The chemical problem at this site was how to cover a partly greasy, partly polar surface on a bacterial DUF1844 domain-containing protein. Its helices exposed leucine and isoleucine among small hydroxyl groups and charges, while a neighboring loop rich in proline and glycine offered mostly rings and backbone. All structures and binding outcomes here came from computer prediction, not measurement.

Target sequence: MDAAVGDDSLRGAGRRPLDFSTFLISLGTSALVQLGEAPDPTTGGQMTADITGARQTIDLLGIIEEKTRGNLSESEDALLKNLLRDLRLRAIQGNRQEQ

Starting binder, 77 residues: MEEDIEDLLEELFKLLQKVPDGSPIADFFRKQFETIVEAYRKIKKNKDSENSPEDFRRLKRYLRFLIRLFKHLLKKQ

The two are predicted to dock like this:
Amino acid sequence: MDAAVGDDSLRGAGRRPLDFSTFLISLGTSALVQLGEAPDPTTGGQMTADITGARQTIDLLGIIEEKTRGNLSESEDALLKNLLRDLRLRAIQGNRQEQ
Amino acid sequence: MEEDIEDLLEELFKLLQKVPDGSPIADFFRKQFETIVEAYRKIKKNKDSENSPEDFRRLKRYLRFLIRLFKHLLKKQ
């Protein structure tokens, strides 16, 4: 009666909690891949744009910034703000080049 | 231009040696290193493409971004 519990236990042990900065960097790099500004690991390093997906990811980072405002360390806050600024600027530039 | 990317790859590799294997930070940056090496190899094969100079520029920019982030995270450790 405990086979499902065994899988959950292994899944919990094998998935260590990410710190917040590593989580932010993972989201930021996903957005860069979607902007075509970074190689996509799932396609062997292709740099092709998915602007709709990039906007969704950037919007998500914006929601995170709003919901965590005042509750981040100086390092976390600087990282998140710099990621958002860089991604938003690249999204504007990427749209122009695509058209 | 190619030599700049190889220097940046070497710098990222040296940073990876400072972090224990199996940590989330090491796993993330190692995956990025491997993906960039693969992308770099493909861009070099297609260097006659009209997009190659821009692809080298994008890859170099991404490498600098990753190195800056990695150093930031290592300072916190």

In the starting model, binder helix 2 ran from the target's Leu18 past Ile25 and Thr29 to the loop around Pro39. Binder helix 3 lay alongside it, reaching the target's Ile25, Leu32, Leu83 and the same loop. Each mutant was compared with the template, meaning the best binder up to that point.

The first mutant, Glu38Arg with Arg58Trp and Arg61His, was predicted to be severely damaging. In the template, Glu38 had rested on the target's Gly44, Arg58 had hydrogen-bonded to its Gln97, and Arg61 had formed a salt bridge with its Glu37, though close to the like-charged Arg90. The mutant gave no reliable pose. Histidine is shorter than arginine and mostly uncharged, so losing the salt bridge may have contributed.

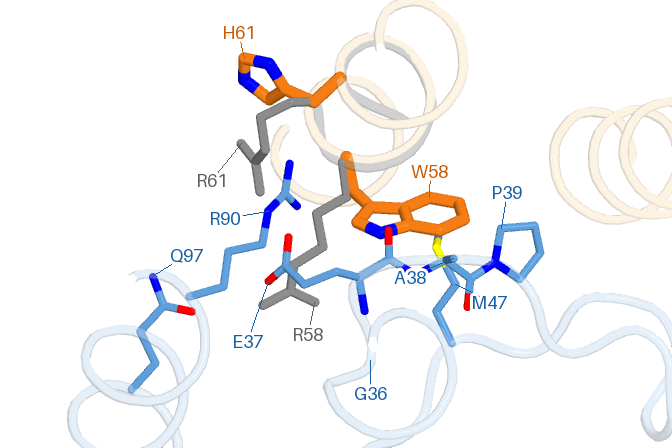
Arg58Trp and Arg61His laid onto the template's pose near target Glu37, Arg90 and Gln97, with old side chains gray, new ones orange and target residues blue. Throughout, dashed lines are the polar contacts of just the one model drawn; a bond that most other predictions lack is treated as absent in the text.

Predicted affinity fell sharply with Ile43Leu, Tyr62Gln and Lys76Glu, and the binder could not be placed with confidence. Ile43 had only grazed the target's Met47, and Lys76 had no steady partner. Tyr62, however, had packed against target Thr29, Leu32, Ala38 and Pro39, where helix met loop. Replacing that ring with a flexible amide was the likeliest cause, although it was not tested alone.

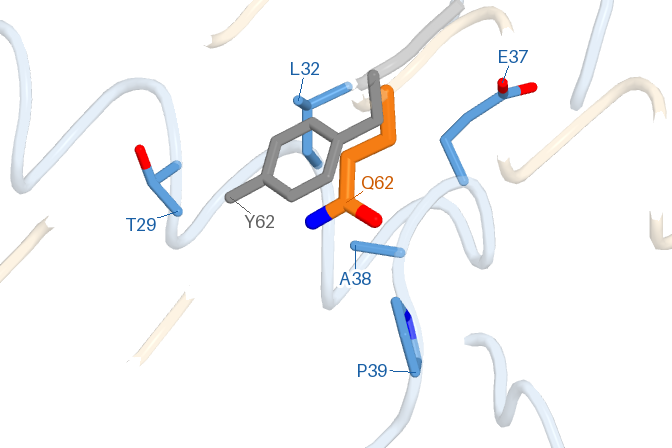
Tyr62Gln beside target Thr29, Leu32, Ala38 and Pro39.

Ile43Val, Arg61Tyr and Tyr62Leu were together predicted to be strongly deleterious, again without a credible complex. Leucine kept position 62 hydrophobic but lacked a flat face, and tyrosine at 61 could not form a salt bridge with the target's Glu37. Either change could have mattered.

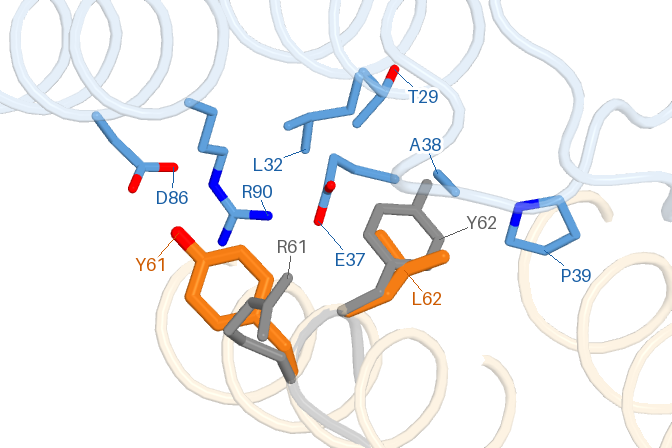
Tyr62Leu and Arg61Tyr laid onto the template's pose near target Leu32, Glu37, Pro39 and Arg90.

The combination of Lys18Gln, Glu34Lys, Asp55Arg and His72Gln was predicted to be neutral. Binder positions 18 and 34 had no lasting contact before or after. Arg55 only brushed the target's Met47, against which Asp55 had packed, and Gln72 lost a faint contact with target Ser75. Meanwhile the binder's Arg58 gained a hydrogen bond to the backbone of target Gly36. These peripheral positions seemed permissive, even of charge reversals, but the template stayed unchanged.

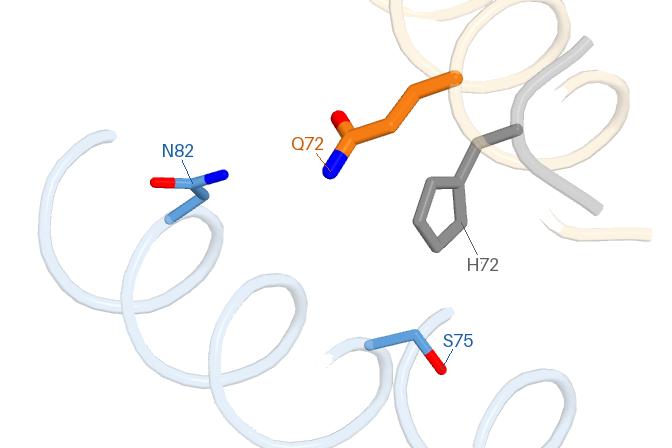
His72Gln near target Ser75 and Asn82.

Lys42Arg, Arg58Asp, Phe65Val and Leu73Arg were expected to reduce affinity drastically, and no dependable pose emerged. Lys42 had bonded to the backbone of target Gly44, Phe65 had covered target Leu32 and Leu83, and Leu73 had leaned on target Ile25. The mutant shrank one hydrophobic contact residue, put a charge on another and brought an acid near the target's Glu37, so there were several plausible culprits.

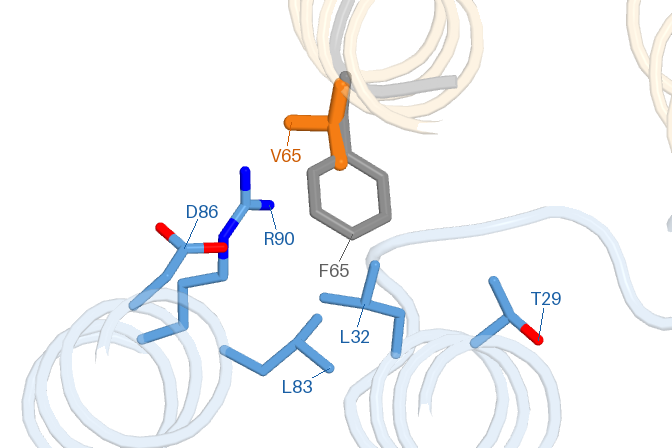
Phe65Val laid onto the template's pose near target Leu32, Leu83 and Asp86.

Arg58Asn on its own was predicted to be deleterious. Asparagine gave up the hydrogen bond to the target's Gln97, instead bonding to the backbone of Gly36 and packing on Glu37. The binder's Lys42 also replaced its Glu38 in packing against target Gly44. The new contacts apparently did not compensate for losing a long, positive side chain beside an acidic stretch of loop.

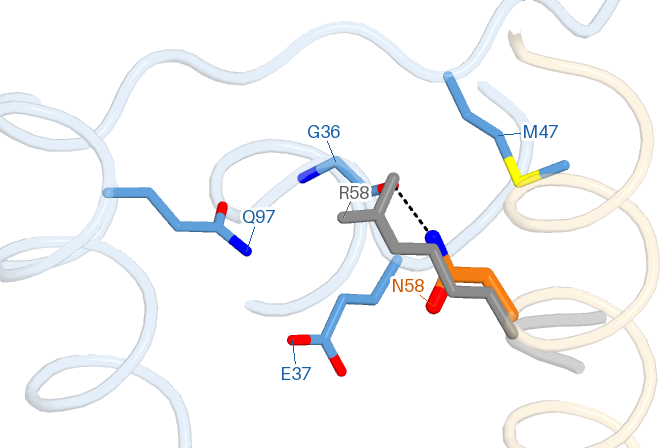
Arg58Asn among target Gly36, Glu37, Met47 and Gln97.

Pro24Ser, Glu38Lys and Phe65Trp were predicted to be beneficial, and this mutant became the template. Trp65 kept the phenylalanine's contacts with target Leu32 and Leu83, extended over Gly28 and Thr29, and hydrogen-bonded to Asp86. An indole suits such a boundary, since its rings cover nonpolar surface while its NH can reach a carboxylate. Ser24 traded packing on target Leu18 for light contact with Asp19 and Thr22, Lys38 lost touch with target Gly44, and the binder's Phe28 picked up target Thr22. Tryptophan was the most persuasive explanation, but its effect was not isolated.

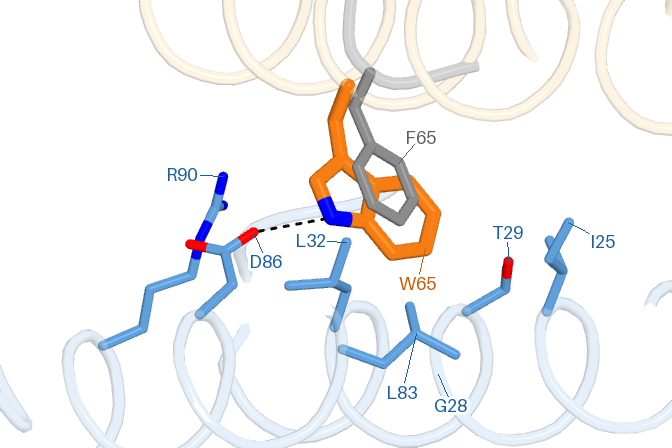
Phe65Trp with target Gly28, Thr29, Leu32, Leu83 and Asp86.

With Phe28Tyr, predicted affinity fell. The ring still packed on target Thr22, Ile25 and Ser26, but its packing on Thr29 became a hydrogen bond, and the binder's Phe29 gained contact with target Ile25. The contacts alone did not explain the decline. Possibly the new bond failed to repay the cost of stripping water from the hydroxyl.

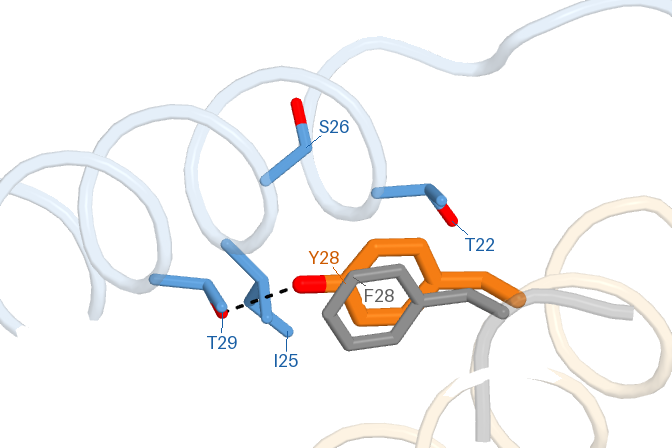
Phe28Tyr against target Thr22, Ile25, Ser26 and Thr29.

Ala39Val, Lys42Arg and His72Lys were predicted to be damaging as a set. Val39 packed on target Pro39 and Gly45 as alanine had, while Arg42 turned a glancing contact with target Gly44 into packing and a backbone hydrogen bond. In this template His72 had bonded to the target's Ser75 and packed on Leu79, whereas Lys72 merely grazed Asn82. Elsewhere, binder Ser24 and Arg58 gained hydrogen bonds to target Thr22 and the Met47 backbone, respectively, and Phe28 lost target Thr22. A branched valine may have crowded the loop, but these mixed changes identified no single cause.

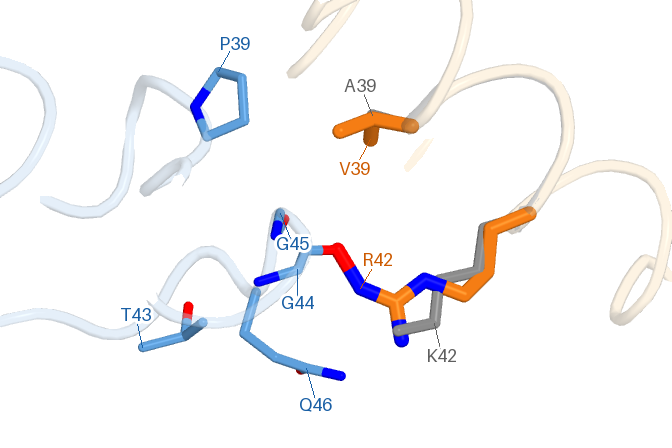
Ala39Val and Lys42Arg near target Pro39, Gly44 and Gly45, with the old binder laid onto the new pose.

Predicted affinity dropped steeply for Phe13Glu, Gln32Leu, Lys42Leu and Tyr62Phe, leaving no trustworthy pose. Gln32 and Lys42 had touched the target only lightly, and phenylalanine preserved the ring at 62. Phe13 had no steady target contact, so if glutamate there did the harm, it may have done so by disturbing the binder's own helical core.

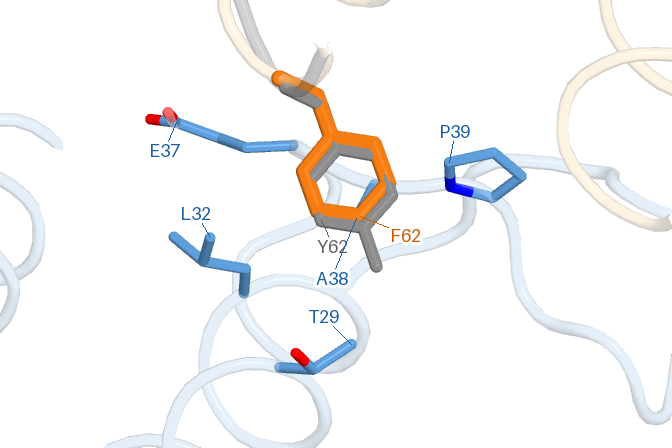
Tyr62Phe near target Thr29, Leu32, Ala38 and Pro39.

Ile36Met, Arg58Leu and Tyr62Phe were also predicted to be highly deleterious, with no convincing placement. Ile36 had just reached the target's Pro39, and Arg58 had loosely touched its Gly36, Glu37 and Met47. Leucine removed both charge and hydrogen bonding at 58, and methionine may have altered packing between the binder's helices. The part played by Phe62 could not be separated from these.

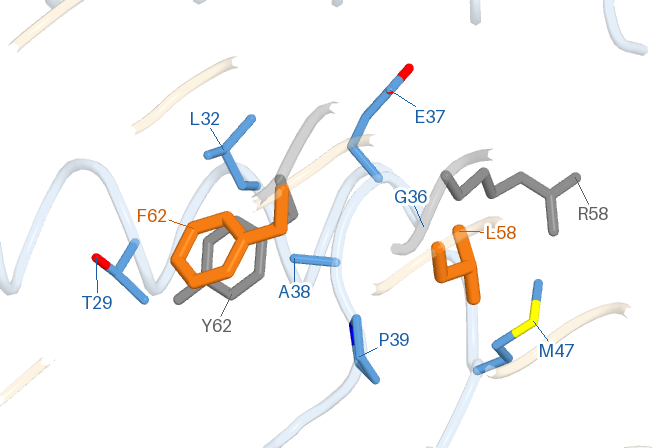
Tyr62Phe and Arg58Leu beside target Leu32, Gly36, Glu37, Pro39 and Met47.

His72Ser was predicted to be tolerated, with no real gain, and was not kept. Serine lost the histidine's hydrogen bonds to target Ser75 and its packing on Leu79, and binder Phe28 again left target Thr22. Those contacts therefore seemed dispensable, perhaps because water could replace them at the interface edge. Their loss was thus a weak explanation for the earlier mutant containing Lys72.

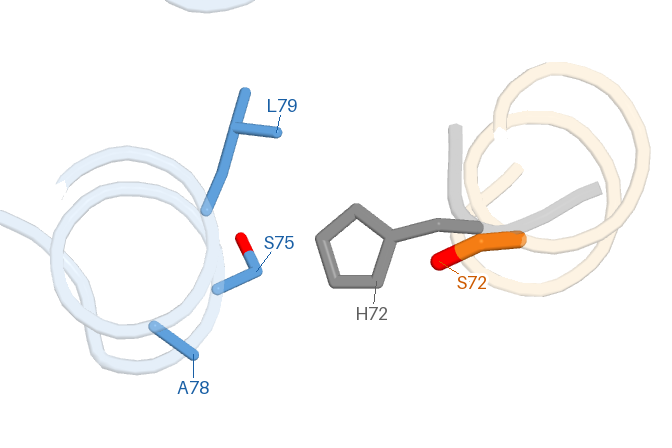
His72Ser near target Ser75, Ala78 and Leu79.

Tyr62Leu alone was expected to reduce affinity severely. Where tyrosine had spanned target Thr29, Leu32, Ala38 and Pro39, leucine yielded no reliable complex. Hydrophobicity was evidently insufficient here, and the site probably needed a broad, flat ring to reach both helix and loop.

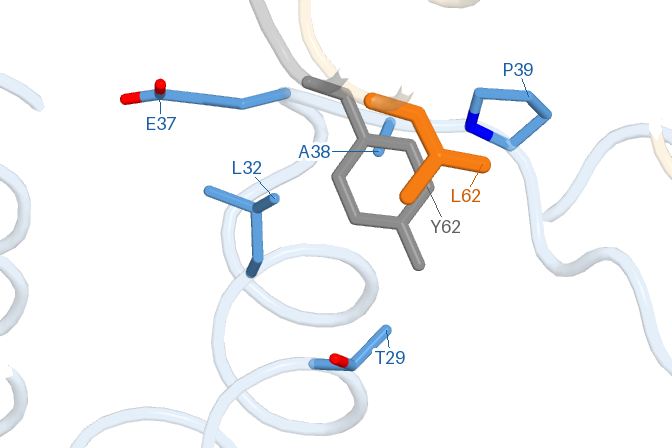
Tyr62Leu with target Thr29, Leu32, Ala38 and Pro39.

Arg58Lys was expected to enhance affinity, and it was carried forward. Arginine had made only loose contacts in this template, whereas lysine hydrogen-bonded to the backbone of target Gly36 and packed on Met47. Asparagine had made that backbone bond too, so the bond alone was unlikely to explain the gain. Lysine probably fitted better because it combined the bond with a positive charge and a slender chain that could lie against methionine.

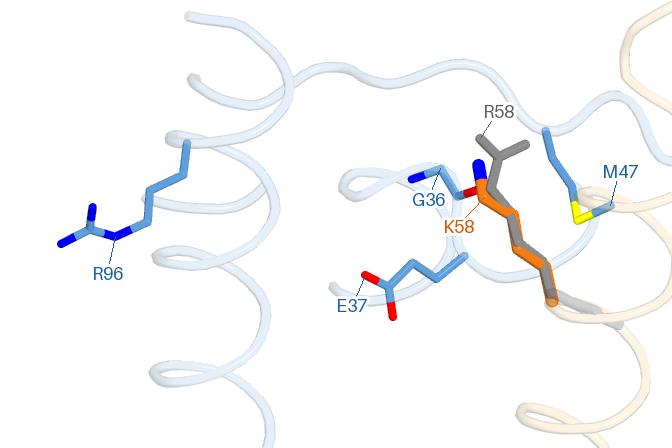
Arg58Lys near target Gly36, Glu37 and Met47.

Ser23Gly, His72Met and Lys76Ala left predicted affinity essentially unchanged, so the template stood. Binder position 23 stayed clear of the target. Met72 kept packing on target Leu79 without the bonds to Ser75, and Ala76 skimmed Ser75 as lysine had. Binder Ser24 gained packing and a hydrogen bond with target Thr22, and Arg68 formed a salt bridge with target Asp86, while Leu69 lost target Ile25. These gains and losses may have canceled.

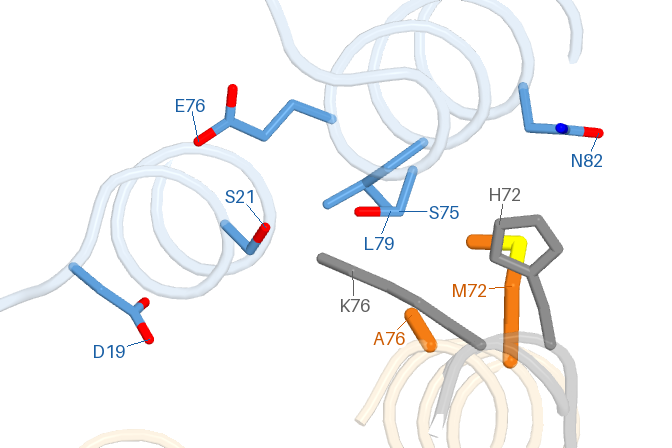
His72Met and Lys76Ala near target Ser21, Ser75 and Leu79.

Ala39Ser, Lys42Leu, Tyr62Phe and Leu69Ala were predicted to be advantageous, giving a new template. Ser39 retained the packing on target Pro39 and Gly45 and added a hydrogen bond to the Gly45 backbone, which a small hydroxyl is well suited to make. Leu42 only skirted target Gly44 and Gln46, and Ala69 still reached target Ile25. Phe62 kept the tyrosine's packing partners, so the hydroxyl appeared unnecessary. No mutation could take sole credit, but the result suggested that Phe62 and Leu42 had not by themselves caused the earlier losses.

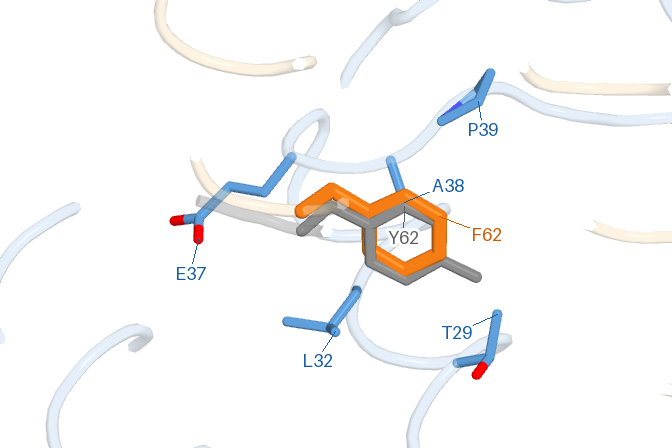
Tyr62Phe against target Thr29, Leu32, Ala38 and Pro39.

This mutant was the best overall, with a confidently modelled interface and a predicted affinity far above that of the starting binder. It carried Pro24Ser, Glu38Lys, Ala39Ser, Lys42Leu, Arg58Lys, Tyr62Phe, Phe65Trp and Leu69Ala.

Final sequence: MEEDIEDLLEELFKLLQKVPDGSSIADFFRKQFETIVKSYRLIKKNKDSENSPEDFRKLKRFLRWLIRAFKHLLKKQ

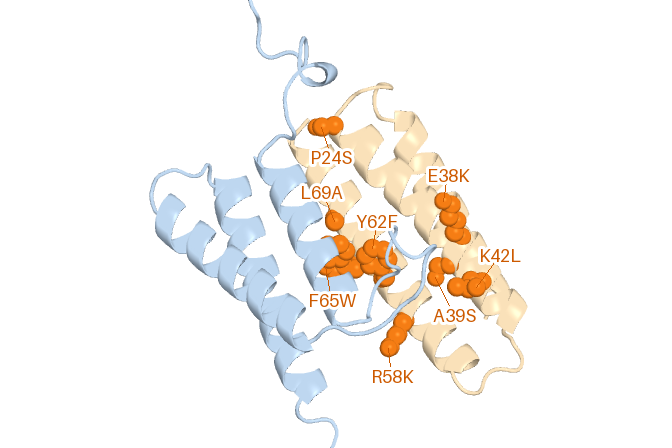
The final complex, with the target pale blue, the binder pale orange and side chains that differ from the start shown as orange spheres.

Taken together, the predictions favored an aromatic center on the binder. This meant phenylalanine at 28 over target Ile25, Ser26 and Thr29, phenylalanine or tyrosine at 62 between target Leu32 and Pro39, and tryptophan at 65, which in the final model packed on target Ile25 and Leu32 and bonded to Asp86. Along the target loop they favored lysine at 58 and a small residue at 39, with serine able to reach the backbone. The best designs also retained Arg61 opposite target Glu37 and Leu73 against target Ile25, though neither was varied alone. Binder position 72 accepted several side chains. The clearest things to avoid were a nonaromatic residue at 62, tyrosine at 28 and asparagine at 58, the last two despite the new hydrogen bonds they made.